A phenylalanine on a β-strand is the most distinctive residue of this site on a bacterial 8-oxo-dGTP diphosphatase. Around it lie asparagines, a threonine and, farther along, charged side chains. The binder is a helical protein of 67 residues. All structures here are computed, and every gain, loss or tie is an estimate rather than a measurement.

Target sequence: MKRMKIATAAIISRNGKYLIAKRKVGGIVGGKWEFPGGKVDGDESPKGALARELNEELDINANVGEIFDEHVHRYSTGTIKCLAYKIDFFTGKIELKEHDELRWVFPREFDKIDFVGNDKPICKKIRKLYS

Starting binder: MLSFEEILEKFKEFLKKSAEEDPENMKKGTPEKIVNAFVDAKGYKLTKEEKEKLMKEALKVLEKLEQ

Computed backbone of the complex, before any changes:
């Protein structure tokens, strides 16, 4: 019996721009862009997991706010439930620890960016806010 | 597992660094938001009294930033 995996993503915005991160080269999705986040481990809540991941990946302490998007992404070997949360507040200086690059981008730029598949629904939802 | 005294010292160091590096972003917080973000990021399990002690430290820093 396969367990459904839960992944989190952080919606961090400033002045109409959104923070995205380029995955390190290597692996299946290496070099693609994503919203920062990660999988929920063990008994963690999704919000707790996202706060932990943001600290590990970006060296920030974040208040995870309300859910922005929830979708299920299916692939040939299973499914993943993707939970995207708004980040209401954070402290600390954002640093590159696990990614090759960080970028602040406007939603109109999303079409030119090679996002991982799991994050494309999030991009579409953000774009709709500005239509 | 860290003692509360160790967590308090780490929190004071975090507050000092945050106030020096990004004072405008610090000012957007409240003592509760700052403490909860710190605690949640590290997964610390603190009592209500312990959180209140951390909030007192955060308030001191926020008041100093407001001058």
């Amino acid at each position: 019996m396969k367990r459904m995996k839960i992944a989190t993503a952080a919606i961090i915005s400033r002045n109409g721009k959104y923070l995205i991160a380029k995955r390190k080269v290597g692996g299946i999705v290496g070099g693609k862009w994503e919203f920062p986040g990660g999988k929920v481990d063990g008994d963690e809540s999704p919000k707790g997991a996202l706060a932990r991941e943001l600290n590990e990946e970006l060296d920030i302490n974040a208040n995870v706010g309300e859910i922005f998007d929830e979708h299920v992404h299916r692939y040939s070997t299973g499914t993943i439930k993707c939970l995207a949360y708004k980040i209401d507040f954070f402290t600390g200086k954002i640093e590159l620890k696990e990614h090759d690059e960080l970028r602040w981008v406007f939603p109109r730029e999303f079409d030119k960016i090679d996002f991982v598949g799991n994050d494309k629904p999030i991009c579409k939802k953000i774009r709709k806010l500005y239509s | 597992m860290l003692s509360f005294e160790e967590i308090l010292e780490k929190f004071k160091e975090f507050l000092k660094k945050s106030a020096e590096e990004d004072p405008e972003n610090m000012k957007k917080g409240t003592p509760e938001k700052i403490v909860n973000a710190f605690v949640d990021a590290k997964g610390y399990k603190l009592t209500k009294e312990e959180k209140e002690k951390l909030m007192k430290e955060a308030l001191k820093v926020l008041e100093k930033l407001e001058q």

Substitutions are always in the binder. Each mutant is compared with the parent sequence, meaning the best design up to that point.

## Mutant 1: position 33

Q: With glutamate in place of Lys33, is the binder predicted to be stronger or weaker?

A: Weaker. Lys33, in the third helix, rests against target Phe89 and hydrogen-bonds through its backbone to target Asn63. The mutant has no reliable docked structure. A shorter, negatively charged side chain may be a poor neighbor for the aromatic ring.

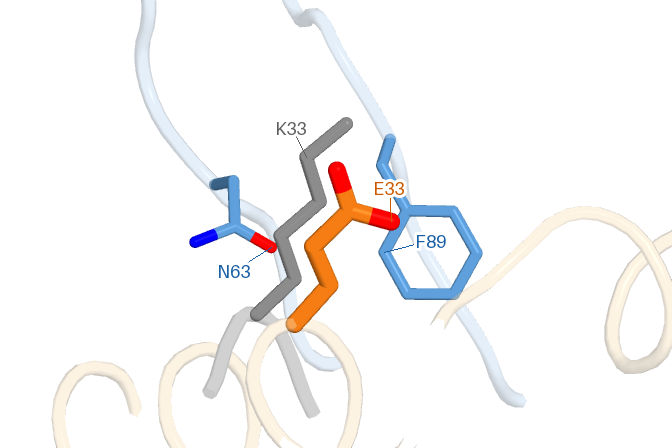
Glutamate in place of Lys33 near target Asn63 and Phe89, with the old side chain gray, the new one orange and target residues blue. Only one of the repeated predictions is pictured each time, with dashes for its possible hydrogen bonds; the text goes by what most predictions agree on, which may be fewer bonds.

## Mutant 2: position 41

Q: By the computed estimate, does tyrosine in place of Ala41 strengthen, weaken or preserve binding?

A: It weakens it. Ala41, also in the third helix, fits against target Asn55 and Asn61. With tyrosine the complex cannot be modelled confidently, perhaps because the ring needs more room than this spot offers.

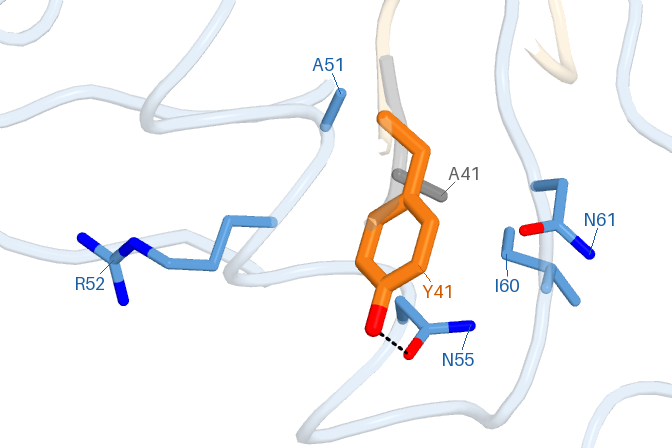
Tyrosine in place of Ala41, with target Asn55, Ile60 and Asn61.

## Mutant 3: position 41

Q: Does arginine in place of Ala41 leave predicted binding intact?

A: No, it impairs binding. Alanine's fit against the two target asparagines again gives way to an uncertain placement. Arginine is flexible and tyrosine rigid, but both are large, which points to size as the problem.

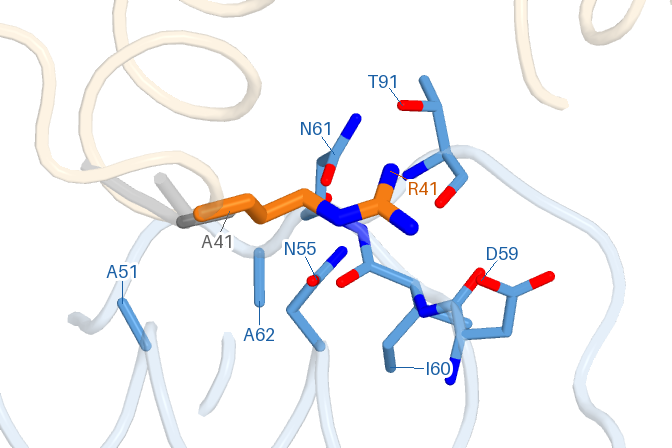
Arginine in place of Ala41, laid onto the parent's pose, with target Asn55, Asn61 and Ala62.

## Mutant 4: position 17

Q: Is the mutant with phenylalanine in place of Lys17 expected to bind more or less strongly?

A: Less strongly. Lys17, in the first helix, only grazes target Asp59, and the mutant does not dock convincingly. Losing a positive charge near the aspartate may matter, but so faint a contact explains little.

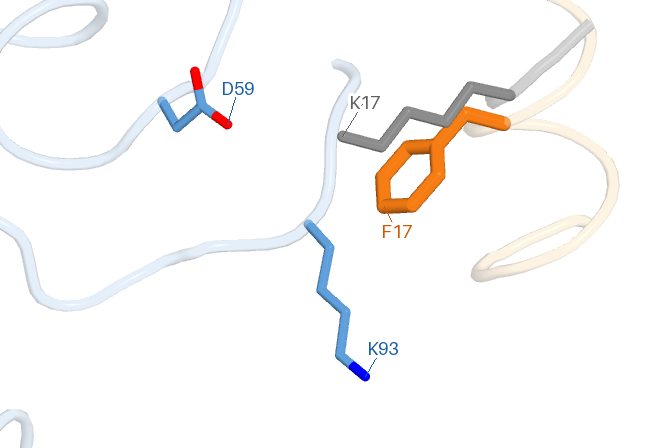
Phenylalanine in place of Lys17, with target Asp59 and Lys93.

## Mutant 5: position 14

Q: What is the estimate for tyrosine in place of Phe14: is binding strengthened, weakened or preserved?

A: Strengthened, by this estimate. Phe14, in the first helix, lies against target Asn61 and Thr91. Tyrosine keeps that packing and hydrogen-bonds to both, so its hydroxyl appears to suit these polar neighbors. Binder Lys33 also gains packing against target Asn63. Tyr14 joins the parent sequence.

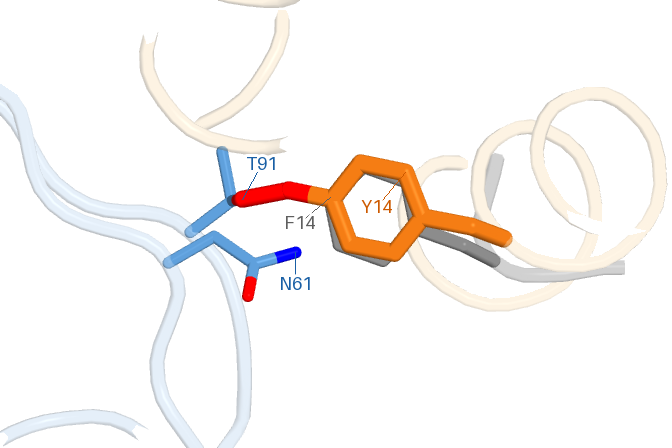
Tyrosine in place of Phe14, with target Asn61 and Thr91.

## Mutant 6: positions 14, 36 and 41

Q: Does modelled binding survive phenylalanine in place of Tyr14, tryptophan in place of Asn36 and valine in place of Ala41?

A: No, it is badly impaired, and no dependable pose emerges. Phenylalanine removes the hydroxyl just gained, tryptophan adds bulk where Asn36 skims target Asn63, and valine enlarges the side chain facing target Asn55 and Asn61. Their shares of the loss cannot be separated.

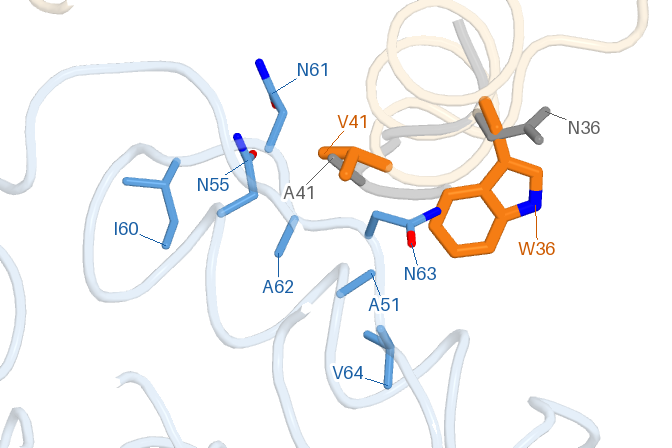
Valine in place of Ala41 and tryptophan in place of Asn36, with target Asn55, Asn61 and Asn63.

## Mutant 7: positions 21, 33 and 34

Q: With aspartate in place of Glu21, tyrosine in place of Lys33 and glutamate in place of Ile34, is predicted binding stronger or weaker?

A: Much weaker, with the binder's position left unresolved. In the parent, Glu21 hardly reaches target Lys93, while Lys33 and Ile34 both press on target Phe89. Trading hydrophobic isoleucine for a charge beside that ring is a plausible cause, though it is not tested alone.

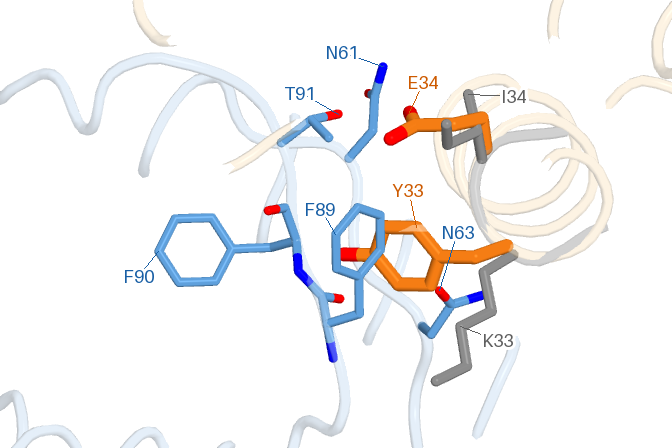
Tyrosine in place of Lys33 and glutamate in place of Ile34, laid onto the parent's pose, with target Asn63 and Phe89.

## Mutant 8: position 33

Q: Is methionine in place of Lys33 estimated to strengthen, weaken or preserve binding?

A: To preserve it. Methionine keeps the backbone hydrogen bond to target Asn63 and the packing on target Phe89. It no longer packs on Asn63, and binder Tyr14 stops packing on target Thr91. A long, flexible side chain seems sufficient here, even without a positive charge. The parent keeps lysine.

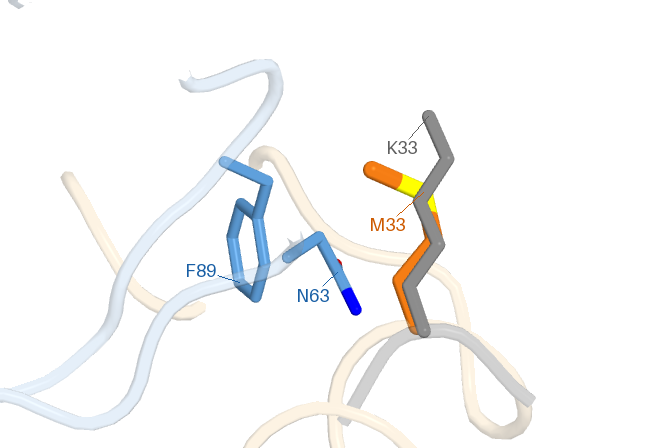
Methionine in place of Lys33, with target Asn63 and Phe89.

## Mutant 9: positions 18, 33 and 43

Q: Do alanine in place of Ser18, methionine in place of Lys33 and glutamine in place of Gly43 leave predicted binding intact?

A: Yes, and they improve it greatly. Gly43, in a loop, has no stable contact. Glutamine there hydrogen-bonds to target Glu44 and the backbone of target Gly48, and lies against target Arg52. Ala18, like serine, only brushes target Thr91, and Met33 behaves as it does alone. The glutamine's contacts are a likely explanation, but its effect is not isolated. All three substitutions are carried forward.

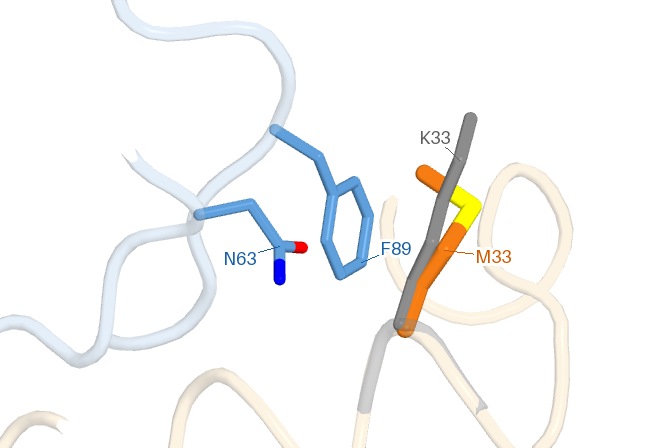
Methionine in place of Lys33 in the triple mutant, with target Asn63 and Phe89.

## Mutant 10: position 29

Q: Does alanine in place of Gly29 give a stronger or weaker binder in the model?

A: Stronger. This loop glycine scarcely meets target Phe89, whereas alanine packs against it, probably filling a small gap with its methyl group. Binder Asn25 also settles onto the ring, and Ala18 onto target Thr91. Ala29 is kept.

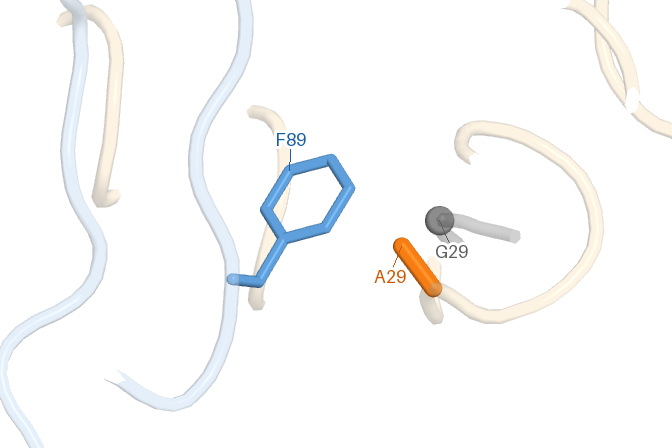
Alanine in place of Gly29, with target Phe89.

## Mutant 11: position 18

Q: What is the best estimate for binding with proline in place of Ala18?

A: It weakens. Both residues pack against target Thr91, so the contacts do not explain the loss. Proline lacks a backbone amide hydrogen and may distort the first helix.

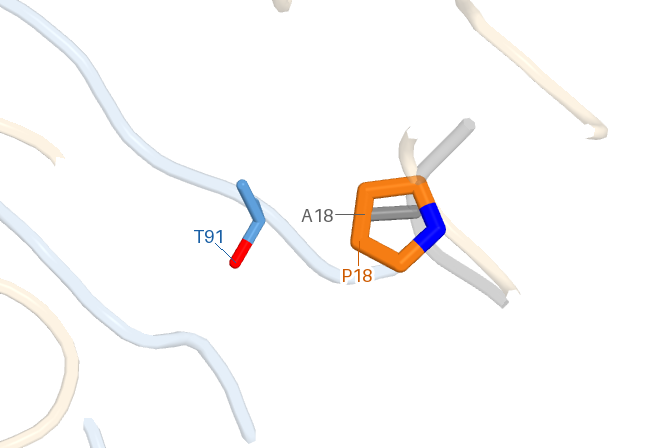
Proline in place of Ala18, with target Thr91.

## Mutant 12: position 43

Q: Does lysine in place of Gln43 leave computed binding intact?

A: No, it impairs it. Glutamine hydrogen-bonds to target Glu44 and rests on target Arg52. Lysine packs against both and forms a salt bridge with Glu44, but brings its positive charge close to the arginine's. Binder Asn25 also loses its packing on target Phe89. Between opposite charges, a neutral amide seems the better fit.

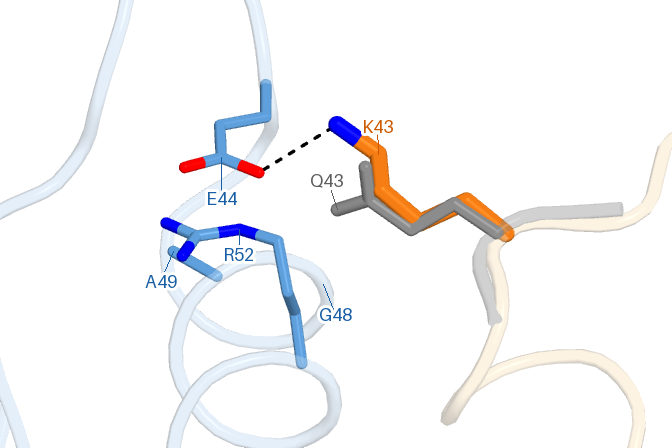
Lysine in place of Gln43, with target Glu44, Gly48 and Arg52.

## Mutant 13: positions 25, 33 and 41

Q: Is the mutant with aspartate in place of Asn25, phenylalanine in place of Met33 and serine in place of Ala41 predicted to be stronger or weaker?

A: Far weaker, and its docking is uncertain. Asn25, in the second helix, touches target Phe89 and hydrogen-bonds to the backbone of target Phe90. Aspartate cannot donate a side-chain hydrogen bond as asparagine can. However, the Met33 contact with Phe89 and the Ala41 contacts with target Asn55 and Asn61 are also at stake, so the cause stays open.

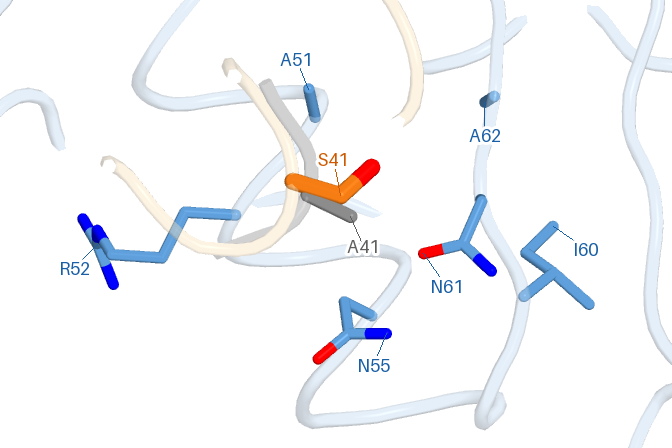
Serine in place of Ala41, with target Asn55, Asn61 and Ala62.

## Mutant 14: positions 14, 33 and 37

Q: By the estimate, do phenylalanine in place of Tyr14, isoleucine in place of Met33 and leucine in place of Ala37 strengthen, weaken or preserve binding?

A: They weaken it sharply. Phe14 keeps its packing but loses the hydrogen bond to target Thr91. Ile33 adds contact with target Asn63, and Leu37 reaches target Phe89 as well as Asn61 and Ala62. Meanwhile binder Ala18 loses its packing on Thr91, and Ile34 on Phe89. The new contacts may come at their neighbors' expense, though no single substitution can be blamed.

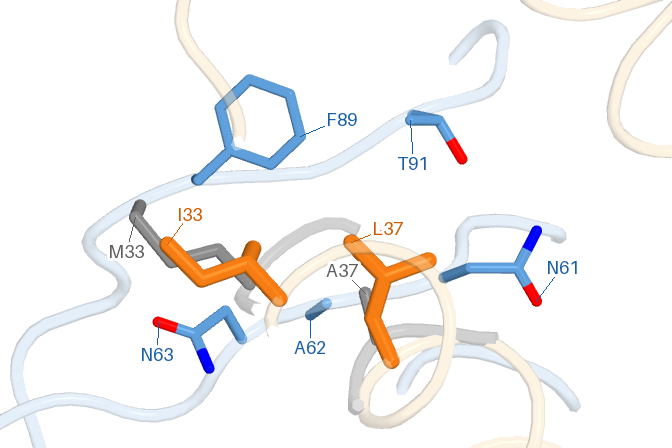
Leucine in place of Ala37 and isoleucine in place of Met33, with target Asn61, Ala62, Asn63 and Phe89.

## Mutant 15: position 34

Q: Does valine in place of Ile34 leave expected binding intact?

A: Yes, essentially untouched. Both branched hydrophobic side chains lean on target Phe89, so isoleucine's extra carbon appears dispensable. The parent retains Ile34.

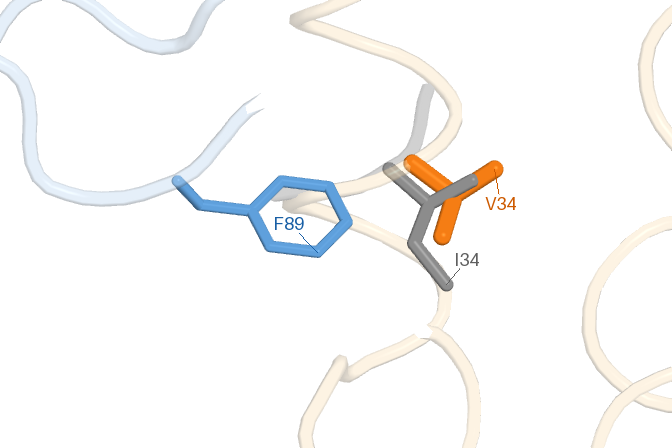
Valine in place of Ile34, with target Phe89.

## Mutant 16: position 21

Q: With proline in place of Glu21, is modelled binding stronger or weaker?

A: Weaker. Glutamate's faint contacts with target Gly92 and Lys93 disappear, as does the packing of binder Asn25 on target Phe89. Proline may disturb the first helix and shift the segment that follows.

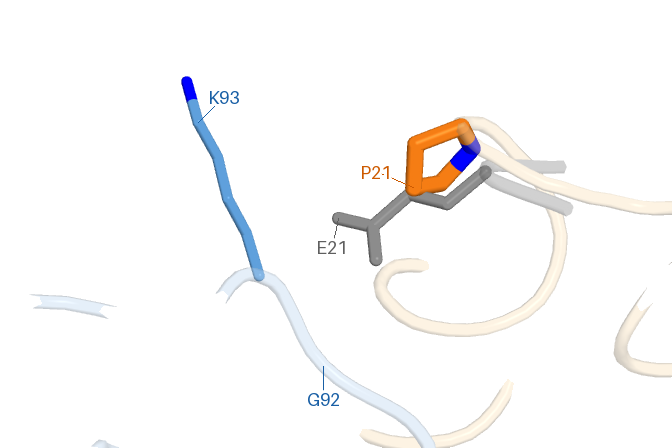
Proline in place of Glu21, with target Gly92 and Lys93.

## Mutant 17: positions 25, 37 and 42

Q: Are aspartate in place of Asn25, phenylalanine in place of Ala37 and arginine in place of Lys42 estimated to strengthen, weaken or preserve binding?

A: To weaken it greatly, leaving no trustworthy pose. In the parent, Asn25 hydrogen-bonds to the backbone of target Phe90, Ala37 sits against target Asn61 and Ala62, and Lys42 hydrogen-bonds to target Asn55. Crowding at 37 and the new charge at 25 are both suspects, but neither is tested separately.

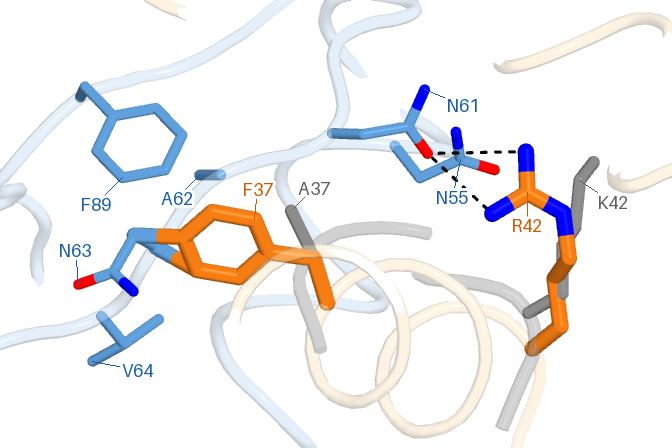
Phenylalanine in place of Ala37 and arginine in place of Lys42, with target Asn55, Asn61 and Ala62.

## Mutant 18: position 40

Q: Does glycine in place of Asp40 leave predicted binding intact?

A: Yes, and it improves it. Either residue only skirts target Gly48, Ala51 and Arg52, so the local contacts offer no explanation. Elsewhere, binder Met26 and Ala37 gain packing on target Phe89, and Asn36 hydrogen-bonds to target Asn63. Removing the side chain may let the third helix seat more closely, although glycine usually costs helix stability. Gly40 is carried forward.

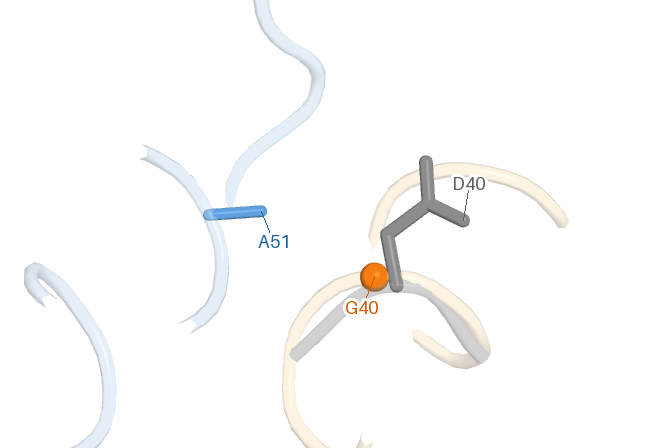
Glycine in place of Asp40, with target Ala51.

## The best design

Mutant 18 is the best overall, with a confidently modelled interface and predicted binding far stronger than the start. It carries Tyr14, Ala18, Ala29, Met33, Gly40 and Gln43.

Final binder: MLSFEEILEKFKEYLKKAAEEDPENMKKATPEMIVNAFVGAKQYKLTKEEKEKLMKEALKVLEKLEQ

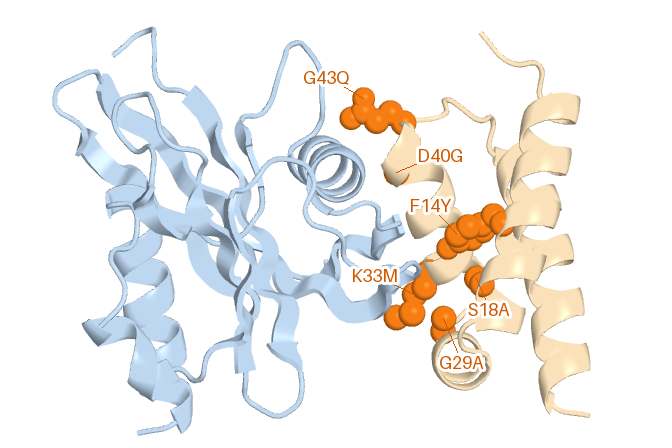
The whole final complex, with the target pale blue, the binder pale orange and side chains that differ from the start as orange spheres.

## What this target wants

The predictions favor a close, largely nonpolar cradle for target Phe89, formed by binder Asn25, Met26, Ala29, Met33, Ile34 and Ala37. Alanine is preferred to glycine at 29, lysine or methionine serves at 33, and isoleucine or valine at 34.

Around it they favor hydrogen-bonding side chains, notably Tyr14 against target Asn61 and Thr91, and neutral Gln43 by target Glu44 and Arg52. The best model also pairs binder Asn25 with the target's Phe90 backbone, Asn36 with target Asn63, and Lys42 with target Asn55. Small residues suit the third helix, with alanine at 41, glycine at 40 and, less certainly, alanine at 37.

The predictions disfavor bulk at 41, glutamate at 33, lysine at 43, phenylalanine at 17 and proline in the first helix. Aspartate at 25, glutamate at 34 and larger residues at 37 also look risky, though that evidence comes only from combined substitutions.